# Designing a minibinder against a THUMP domain-containing protein

A site that mixes exposed backbone, hydrocarbon and charge poses a problem of competition with water. Covering nonpolar side chains is generally favorable, but a polar group stripped of its water needs a new partner. The site considered here, on a THUMP domain-containing protein, combined a strand, a helix bearing isoleucines, and loops rich in acids and lysines. The binder was a 73-residue minibinder.

Target sequence: MEEANLLVTFEPTHKEAARAEIEEVLREIGEEPEIISVEEGMAFVKVSNPREAVKAIASLEDEKFKYTFFWWPVDRWCKAEIEEMKKHIKELQEGIGEEEKWKMDLSKRKTTKEWPKDLIIQLTEVVDKPNVDLENPEKIIRVVIIGEKAAISLLKKDELVKKR

Starting binder sequence: DDERVEKIVFRGKRFVVVLTKDGRVKFYADDELILSFPSSDVEVELKPRGNYLYVLLEKGDRSSVLRFRVEAQ

The two are predicted to dock like this:
Amino acid sequence: MEEANLLVTFEPTHKEAARAEIEEVLREIGEEPEIISVEEGMAFVKVSNPREAVKAIASLEDEKFKYTFFWWPVDRWCKAEIEEMKKHIKELQEGIGEEEKWKMDLSKRKTTKEWPKDLIIQLTEVVDKPNVDLENPEKIIRVVIIGEKAAISLLKKDELVKKR
Amino acid sequence: DDERVEKIVFRGKRFVVVLTKDGRVKFYADDELILSFPSSDVEVELKPRGNYLYVLLEKGDRSSVLRFRVEAQ
């Protein structure tokens, strides 16, 4: 899982079709697909250059995507523990310009851990940048908790690619 | 009619978040509209912390947050 540098969400009831679609899409953009693992609704993929990959995927016709939804690069993997996540977020937030609009997205999957209701506030506190904008962000701190691990990325707006 | 969701007094200012019937979140400070954006079916909480007022938005397993610095009078 931590070897993955690209995450793809998909329709959970179509796991085999989604795997085939991911492989076909990656080959079409010139990557050699390496699917590390596939879990319910999410595929963990390793590519040579994840940011170039999502850029190429964004330019493909939406009609080519029947089962996959979101594609984005992973910058950091860590334990799903508040202090570990804060450490990586603090390092990544240096990539946000003082005048840039930003937001944090947090999602939790496959976790039985009891998280505080204000978890996103605690994670956001380490970001010392003034311009939060949920509608028109230029940068997105994307935090995805998956079981006991967290995938954390600092994304440009066009690096979180949405398909069907 | 608009539907009022949550209000708080923080550092001498009155803050109100309204979820409108047309699917917008509107945020007011001392009756002045500060921010309006489309968002429906979200739960909203106002949480003061330090010098900031946080607006927590939740929908299912996803969350996001706004942060406003509030100066003391």
């Amino acid at each position: 899982m931590e070897e993955a540098n690209l995450l793809v969400t998909f329709e959970p009831t179509h796991k085999e079709a989604a795997r085939a679609e991911i492989e076909e899409v990656l080959r079409e953009i010139g990557e050699e697909p390496e699917i590390i693992s596939v879990e319910e609704g999410m595929a963990f993929v390793k590519v040579s250059n994840p940011r170039e990959a999502v850029k190429a995927i964004a330019s493909l016709e939406d009609e080519k995507f029947k089962y996959t939804f979101f594609w984005w690069p992973v910058d950091r993997w860590c334990k799903a523990e508040i202090e570990e996540m804060k450490k990586h977020i603090k390092e990544l937030q240096e990539g946000i310009g003082e005048e840039e609009k930003w937001k944090m997205d947090l999602s939790k999957r496959k976790t039985t851990k009891e998280w505080p209701k204000d978890l996103i506030i605690q994670l956001t506190e380490v970001v010392d940048k003034p311009n939060v904008d949920l509608e028109n962000p230029e940068k997105i701190i994307r935090v995805v908790i998956i079981g006991e691990k967290a995938a954390i990325s600092l994304l440009k707006k066009d690096e979180l690619v949405k398909k069907r | 009619d608009d539907e009022r969701v949550e209000k708080i007094v923080f550092r001498g200012k009155r803050f109100v978040v309204v979820l409108t019937k047309d699917g917008r979140v509107k945020f007011y400070a001392d009756d002045e509209l500060i921010l309006s954006f489309p968002s429906s079916d979200v739960e909203v909480e106002l949480k003061p912390r330090g010098n900031y007022l946080y607006v927590l938005l939740e929908k299912g397993d996803r969350s996001s947050v706004l942060r406003f610095r509030v100066e003391a009078q």

All structures and binding outcomes below were predicted by computation, and none was measured. Each mutant was built on the best design so far, the incumbent, and compared with it. Mutations were always in the binder, and residues belong to the binder unless marked as the target's.

## 1. Phe37Leu + Arg49Gln

Carrying Phe37Leu + Arg49Gln, the modelled complex appeared far less stable than the starting one. Phe37 had rested against target Leu134 and Glu135, while Arg49 formed salt bridges with target Asp118 and Glu125. The mutant could not be placed reliably. Lost charge pairing and a smaller hydrophobic surface were both plausible causes.

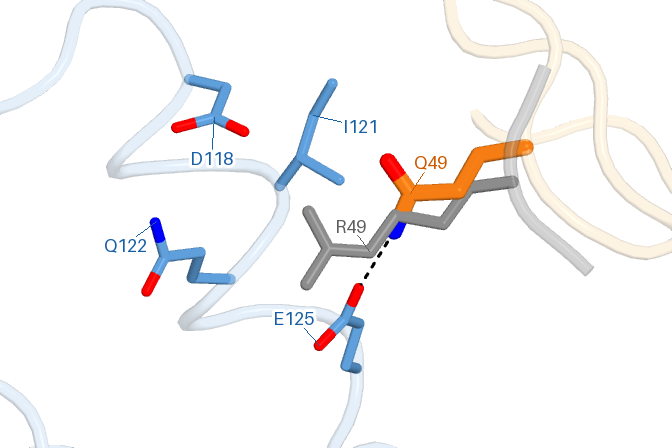
Arg49Gln is shown with the old side chain gray, the new one orange, and target Asp118, Ile121, Gln122 and Glu125 blue. Dashes in these pictures mark polar contacts in a single prediction; the discussion ignores those that don't recur across predictions.

## 2. Tyr54Asn + Ser63Met

The short version for Tyr54Asn + Ser63Met: much worse predicted binding. Tyr54 had covered target Ile121, and Ser63 had paired its backbone with target Leu106 while touching target Ile120. No dependable binding mode remained. Asparagine may have covered the helix poorly, or methionine may have crowded the paired strands.

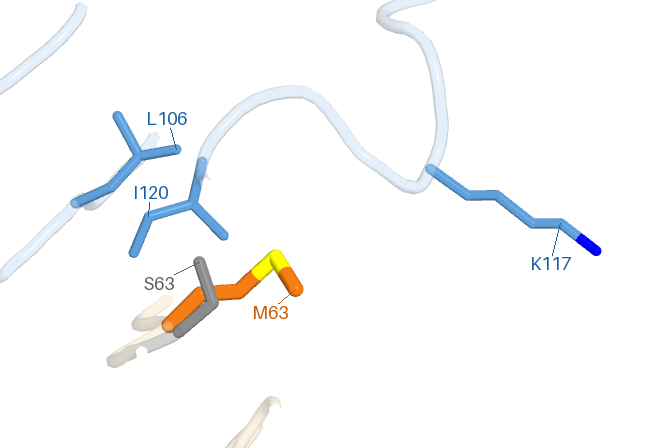
Ser63Met is shown beside target Leu106, Lys117 and Ile120.

## 3. Phe37Leu + Arg49Gly

Given Phe37Leu + Arg49Gly, the binder was expected to bind far worse. It again lacked a credible position on the target. Glycine could not replace the arginine's salt bridges to target Asp118 and Glu125, but because Phe37Leu was repeated, the effects of the two positions stayed entangled.

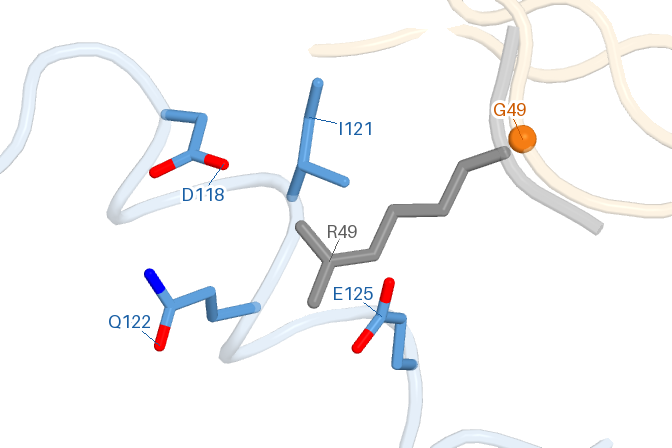
Arg49Gly is shown near target Asp118, Ile121 and Glu125.

## 4. Tyr54Arg + Glu58Asp + Val65Ile

For the Tyr54Arg + Glu58Asp + Val65Ile mutant, predicted affinity declined sharply. Tyr54 had met target Ile121 and Val65 had met target Ile120 and Thr124, whereas Glu58 only grazed target Lys117. The new arrangement was too uncertain to read, though placing a charge against the helix's hydrocarbon was a reasonable suspect.

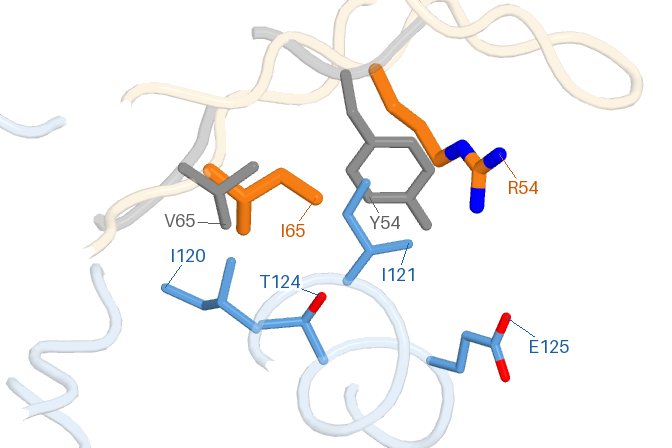
Val65Ile and Tyr54Arg are shown with target Ile120, Ile121, Thr124 and Glu125.

## 5. Ser36Ala + Arg49Asn + Ser63Lys

Ser36Ala + Arg49Asn + Ser63Lys on the target: severe predicted impairment. No trustworthy complex emerged, and the starting design remained the incumbent. Ser36 had scarcely reached target Glu135, so suspicion fell on losing the Arg49 salt bridges and on putting a long, charged lysine beside target Ile120.

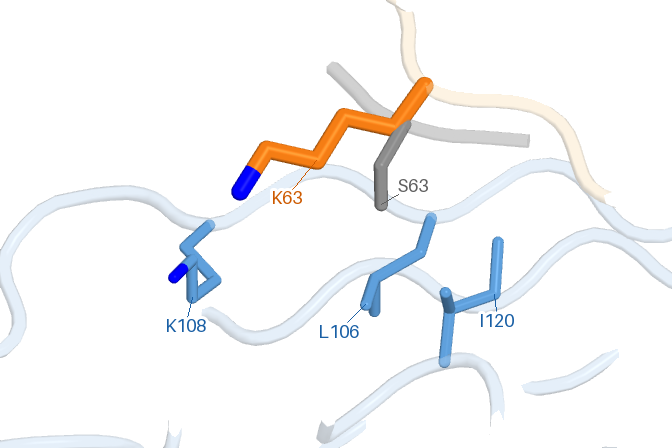
Ser63Lys is shown among target Leu106, Lys108 and Ile120.

## 6. Asp61Asn + Val65Glu

Model output for Asp61Asn + Val65Glu: improved binding, making this the incumbent. In a binder loop, Asp61 had only brushed the target strand, but Asn61 lay against target Lys108 and hydrogen-bonded to its backbone. Glu65 kept the valine's contacts with target Ile120 and Thr124 and added a hydrogen bond to the threonine, illustrating how glutamate can pack with its stem and bond with its tip. Leu56 also reached target Ile121, while Arg49 lost some packing against target Glu125. Either mutation could have supplied the gain.

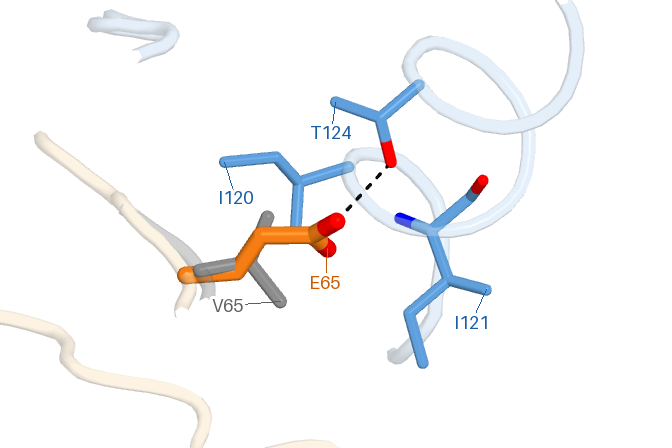
Val65Glu is shown against target Ile120, Ile121 and Thr124.

## 7. Lys47Ile + Arg49Ser + Asn61Asp

With Lys47Ile + Arg49Ser + Asn61Asp, the computed complex appeared much less stable than the incumbent's. Its geometry was unresolved. Lys47 had touched target Ile121, but the more evident sacrifices were the Arg49 salt bridges and the asparagine that had just engaged target Lys108.

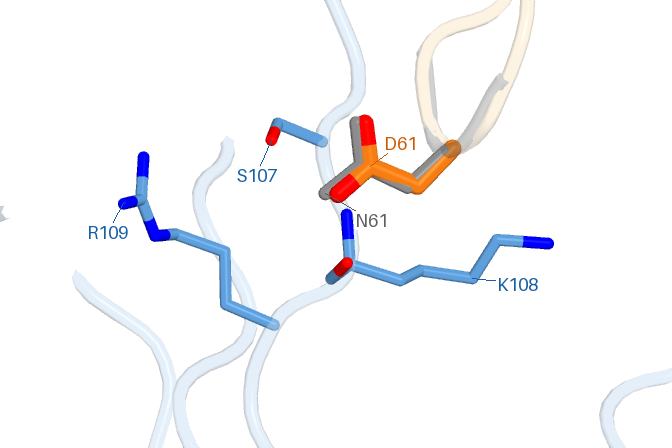
Asn61Asp is shown beside target Ser107, Lys108 and Arg109.

## 8. Leu56Phe + Glu65Met + Leu66Phe

In short, Leu56Phe + Glu65Met + Leu66Phe gave worse predicted binding. Phe56 spread from target Ile121 onto target Lys117 and Ile120, and Phe66 reached target Val132 as well as Leu134. However, Met65 lacked the hydrogen bond to target Thr124, and Arg49 came away from target Ile121. Wider contact was not enough, perhaps because the ring at position 56 disturbed the fit around the helix.

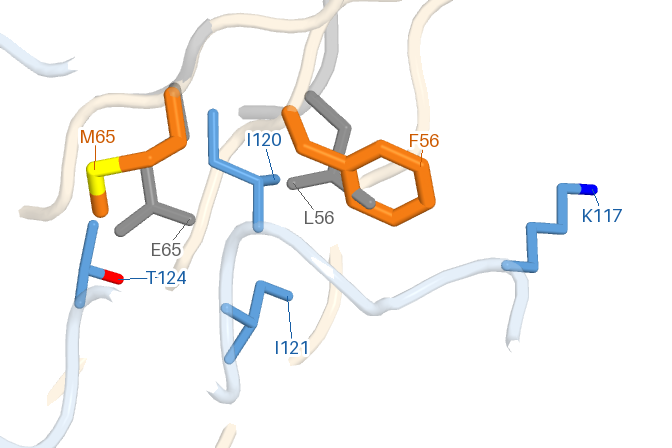
Glu65Met and Leu56Phe are shown with target Lys117, Ile120, Ile121 and Thr124.

## 9. Ser64Leu + Leu66Phe

Once given Ser64Leu + Leu66Phe, the binder was expected to bind better, and both mutations were kept. Leu64 settled against target Asp105, which serine had hardly touched. Phe66 again covered target Val132 and Leu134, and Arg24 gained a salt bridge to target Glu135. Both larger side chains plausibly filled spare room, which suggested that the previous loss had come from position 56 or 65.

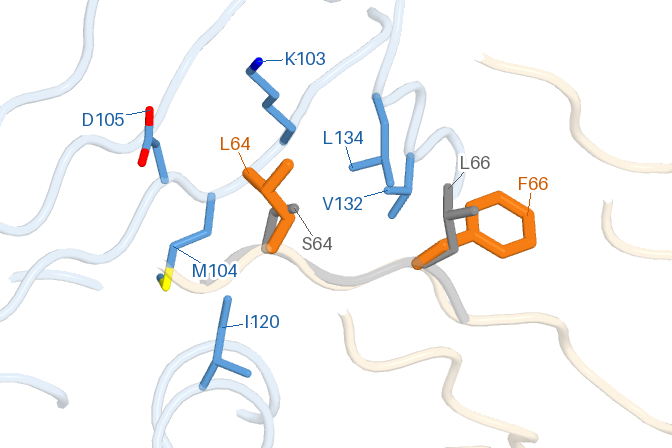
Ser64Leu and Leu66Phe are shown near target Met104, Asp105, Val132 and Leu134.

## 10. Phe66Tyr + Arg67Tyr

For Phe66Tyr + Arg67Tyr, computed affinity fell steeply. Arg67 had leaned on target Trp102 and hydrogen-bonded to the backbone of target Thr124, Val127 and Lys129. The mutant found no convincing placement. Tyrosine cannot reproduce arginine's fan of hydrogen-bond donors, and a hydroxyl at position 66 may also have suited its nonpolar surroundings poorly.

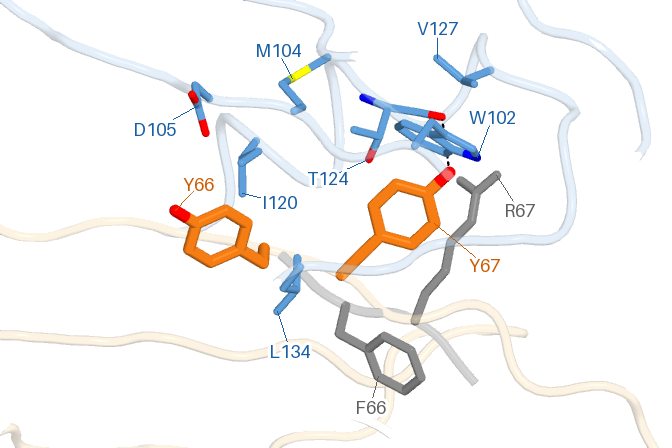
Arg67Tyr and Phe66Tyr are shown with target Trp102, Thr124, Val127 and Leu134.

## 11. Asn61Ala + Arg62Ile

Asn61Ala + Arg62Ile on the target: a large predicted impairment. Ala61 preserved the main-chain pairing with target Lys108 but lost the asparagine's other contacts there. Ile62 gave up the salt bridge to target Asp105 and merely skimmed the strand, while Glu65 lost a bond to the backbone of target Ile121. Backbone pairing here apparently benefited from the support of polar side chains.

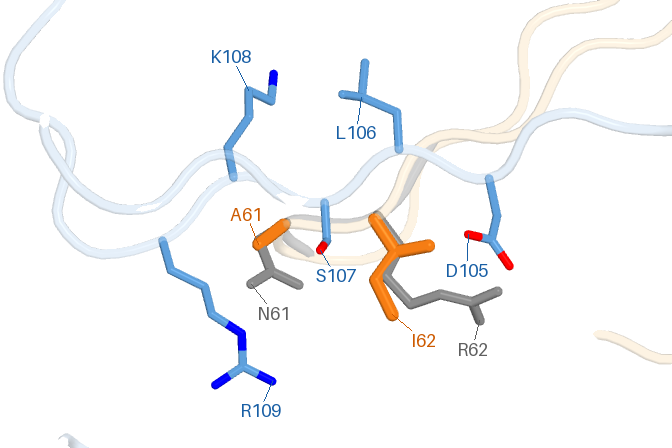
Asn61Ala and Arg62Ile are shown along target Asp105 through Arg109.

## 12. Leu35Ala + Glu65Ile

The model's output for Leu35Ala + Glu65Ile was improved binding, and this mutant became the incumbent. Ala35 dropped a marginal contact with target Leu134. Ile65 still touched target Ile120, Ile121 and Thr124, without glutamate's hydrogen bonds. Leu56 gained target Ile120, although Arg62 approached the like-charged target Lys103. Burying isoleucine costs less than dehydrating a carboxylate, which may have outweighed the lost bonds, but Ala35 could also have contributed.

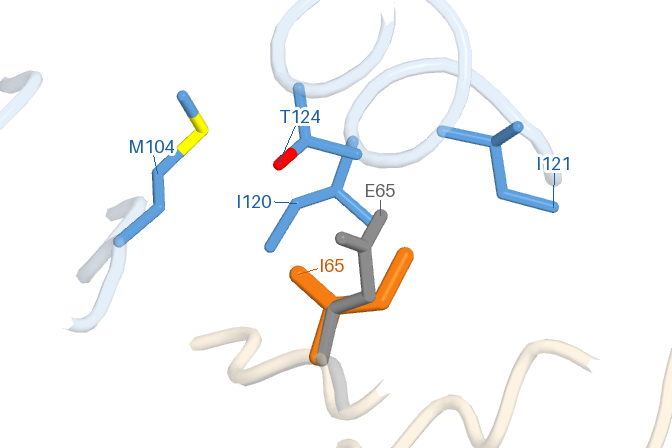
Glu65Ile is shown among target Met104, Ile120, Ile121 and Thr124.

## 13. Pro38Arg + Arg67Tyr

Carrying Pro38Arg + Arg67Tyr, the predicted complex appeared far less stable than the incumbent's. Arg38 exchanged proline's packing against target Glu135 for a backbone hydrogen bond. Tyr67 lay against target Trp102, Thr124 and Val132 and still bonded to the backbone of target Lys129, but no longer to that of target Thr124 or Val127. Aromatic contact seemed poor compensation for leaving those groups without the arginine.

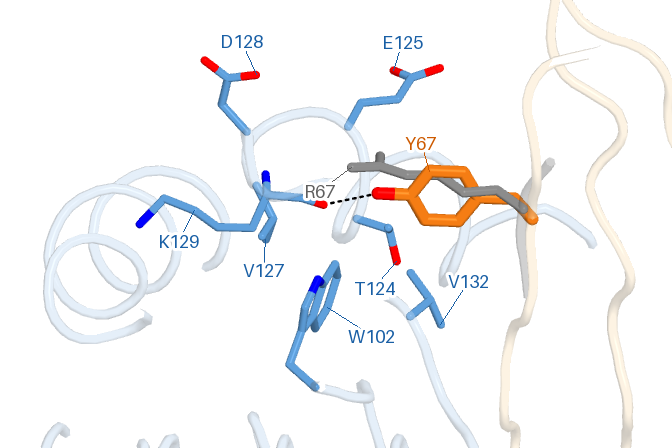
Arg67Tyr is shown with target Trp102, Thr124, Val127, Lys129 and Val132.

## 14. Arg49Ile + Glu58Asp

The short version for Arg49Ile + Glu58Asp: weaker predicted binding. Ile49 lost the salt bridges to target Asp118 and Glu125 and hardly reached the helix, while position 58 remained peripheral. Leu56 also left target Ile120, and Asn61 lost part of its contact with target Lys108. Removing the long cation from between two acids was the likelier cause.

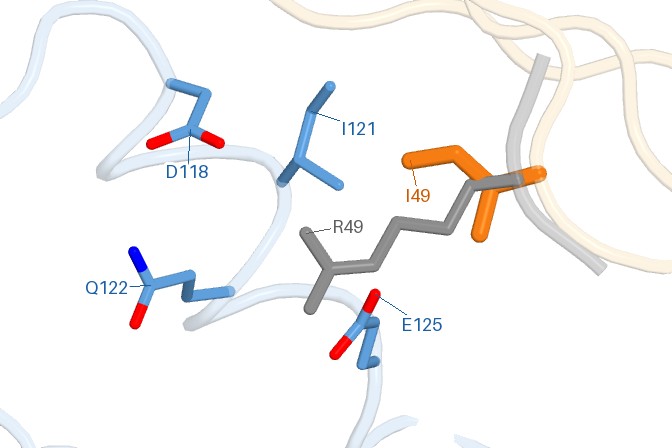
Arg49Ile is shown facing target Asp118, Ile121 and Glu125.

## 15. Arg4Gln + Leu64Arg

Given Arg4Gln + Leu64Arg, the binder was expected to bind about as before, so the incumbent stayed. Position 4 had no consistent target contact in either form. Arg64 only brushed target Asp105, where leucine had packed. Arg62 lost both its salt bridge to that aspartate and its unfavorable proximity to target Lys103, changes that may have offset each other.

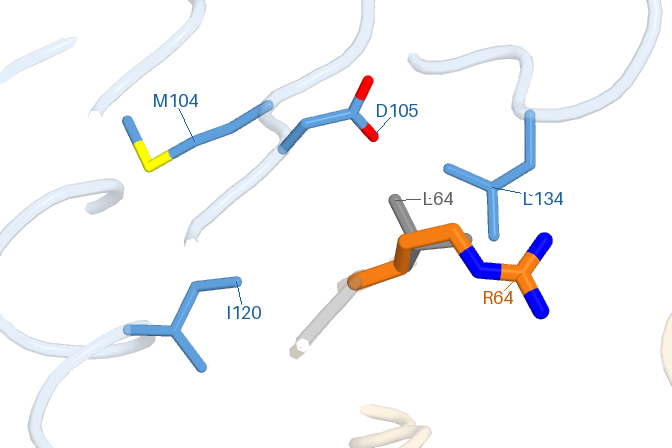
Leu64Arg is shown near target Met104, Asp105, Ile120 and Leu134.

## 16. Leu56Tyr + Phe66Ile

For the Leu56Tyr + Phe66Ile mutant, modelled affinity declined greatly. Tyr56 retained target Ile120 but lost target Ile121, as did Arg49. Ile66 touched the same target residues as phenylalanine, Val132 and Leu134. As in mutant 8, a ring at position 56 may have upset the helix contact, though these modest changes did not fully explain so large a loss.

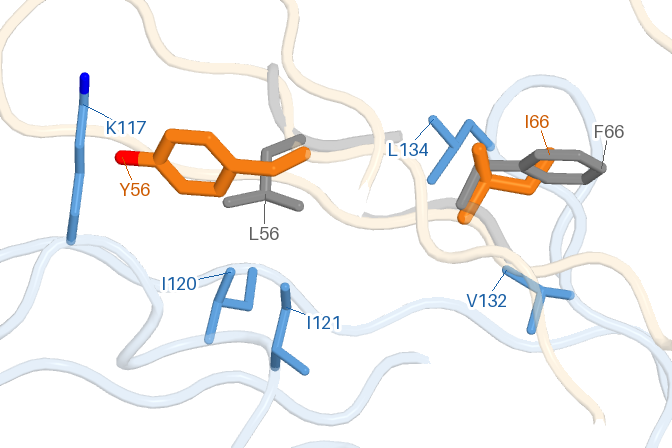
Leu56Tyr and Phe66Ile are shown with target Ile120, Ile121, Val132 and Leu134.

## 17. Pro38Arg + Lys47Ile + Arg62His

Pro38Arg + Lys47Ile + Arg62His on the target: a predicted improvement, with all three carried forward. Arg38 made a backbone hydrogen bond and a salt bridge to target Glu135, and Ile47 replaced lysine against target Ile121. His62 touched and hydrogen-bonded to target Asp105 without the like-charge encounter with target Lys103. These matches apparently outweighed Leu56 leaving the helix and Asn61 losing a hydrogen bond. The earlier losses involving Pro38Arg and Lys47Ile now looked attributable to their companion mutations.

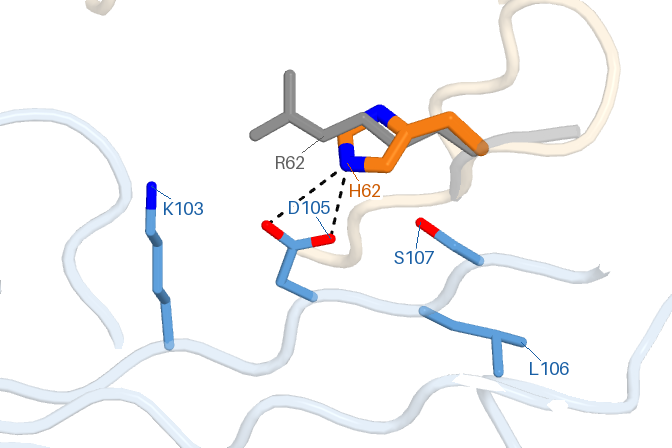
Arg62His is shown beside target Lys103, Asp105, Leu106 and Ser107.

## 18. Tyr54Arg + Ile65Val

Model output for Tyr54Arg + Ile65Val: heavily impaired binding. Tyr54 and Ile65 had together covered target Ile120, Ile121 and Thr124, and the mutant had no reliable binding geometry. Since the starting design had accommodated Val65, and mutant 4 had also carried Arg54, the charge against the helix was the stronger suspect.

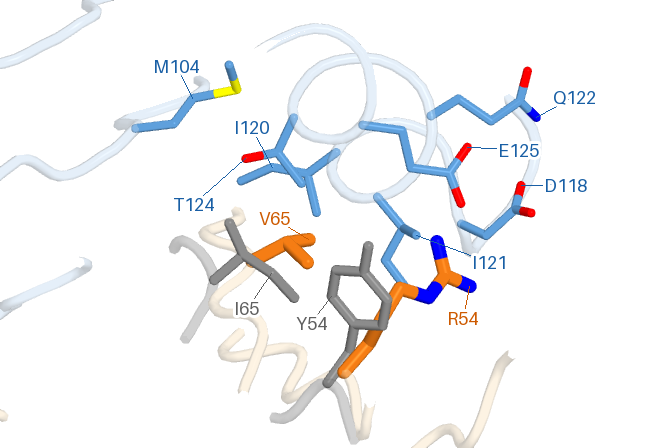
Ile65Val and Tyr54Arg are shown with the mutant overlaid on the earlier design's pose, near target Ile120, Ile121, Thr124 and Glu125.

## 19. Phe37Trp + Glu45Asp + Tyr54Met + His62Tyr

With Phe37Trp + Glu45Asp + Tyr54Met + His62Tyr, the modelled complex appeared more stable than the incumbent's, and all four were kept. Asp45 formed a salt bridge with target Lys117, where glutamate had made no lasting contact. Trp37 preserved the packing against target Leu134 and Glu135, and Tyr62 the packing and hydrogen bond with target Asp105. Met54 lost target Thr124 but remained a nonpolar cover for target Ile121, which Ile65 left. Arg49 regained packing against target Glu125, and Arg67 against target Trp102. The new ion pair was an attractive explanation, but no mutation was tested alone.

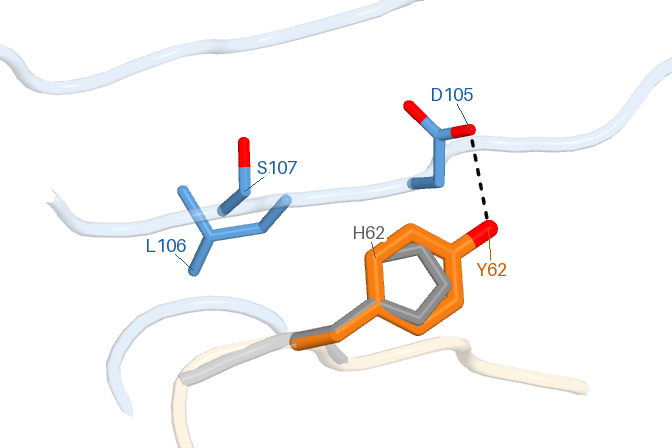
His62Tyr is shown beside target Asp105, Leu106 and Ser107.

## What this target wants from a binder

Mutant 19 was the best design overall and was predicted to bind far better than the start. It accumulated the changes from mutants 6, 9, 12, 17 and 19, with positions 62 and 65 each replaced twice.

Final binder sequence: DDERVEKIVFRGKRFVVVLTKDGRVKFYADDELIASWRSSDVEVDLIPRGNYLMVLLEKGNYSLIFRFRVEAQ

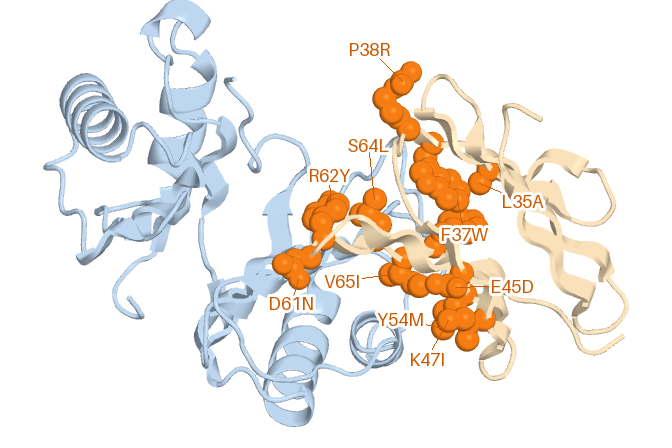
The final complex is shown with the target pale blue, the binder pale orange, and side chains that differ from the start as orange spheres.

Because mutations always came in groups, preferences at single positions remained inferences. The predictions favored backbone pairing from Asn61 and Ser63 to target Lys108 and Leu106, supported by a hydrogen-bonding side chain at position 62 facing target Asp105. They also favored two arginines: Arg49 between target Asp118 and Glu125, and Arg67 donating to the backbone of target Thr124, Val127 and Lys129.

Around these polar anchors, the favored pattern was uncharged, largely hydrophobic side chains at positions 47, 54 and 65 over the target helix, and aromatic rings at 37 and 66 around target Leu134. Arg24 and Asp45 supplied complementary charges for target Glu135 and Lys117, Arg38 also engaged that glutamate, and position 64 seemed comparatively tolerant.

The predictions argued against replacing Arg49 or Arg67, putting a long side chain at 63, making 61 and 62 both nonpolar, introducing a ring at 56, or placing arginine or asparagine at 54.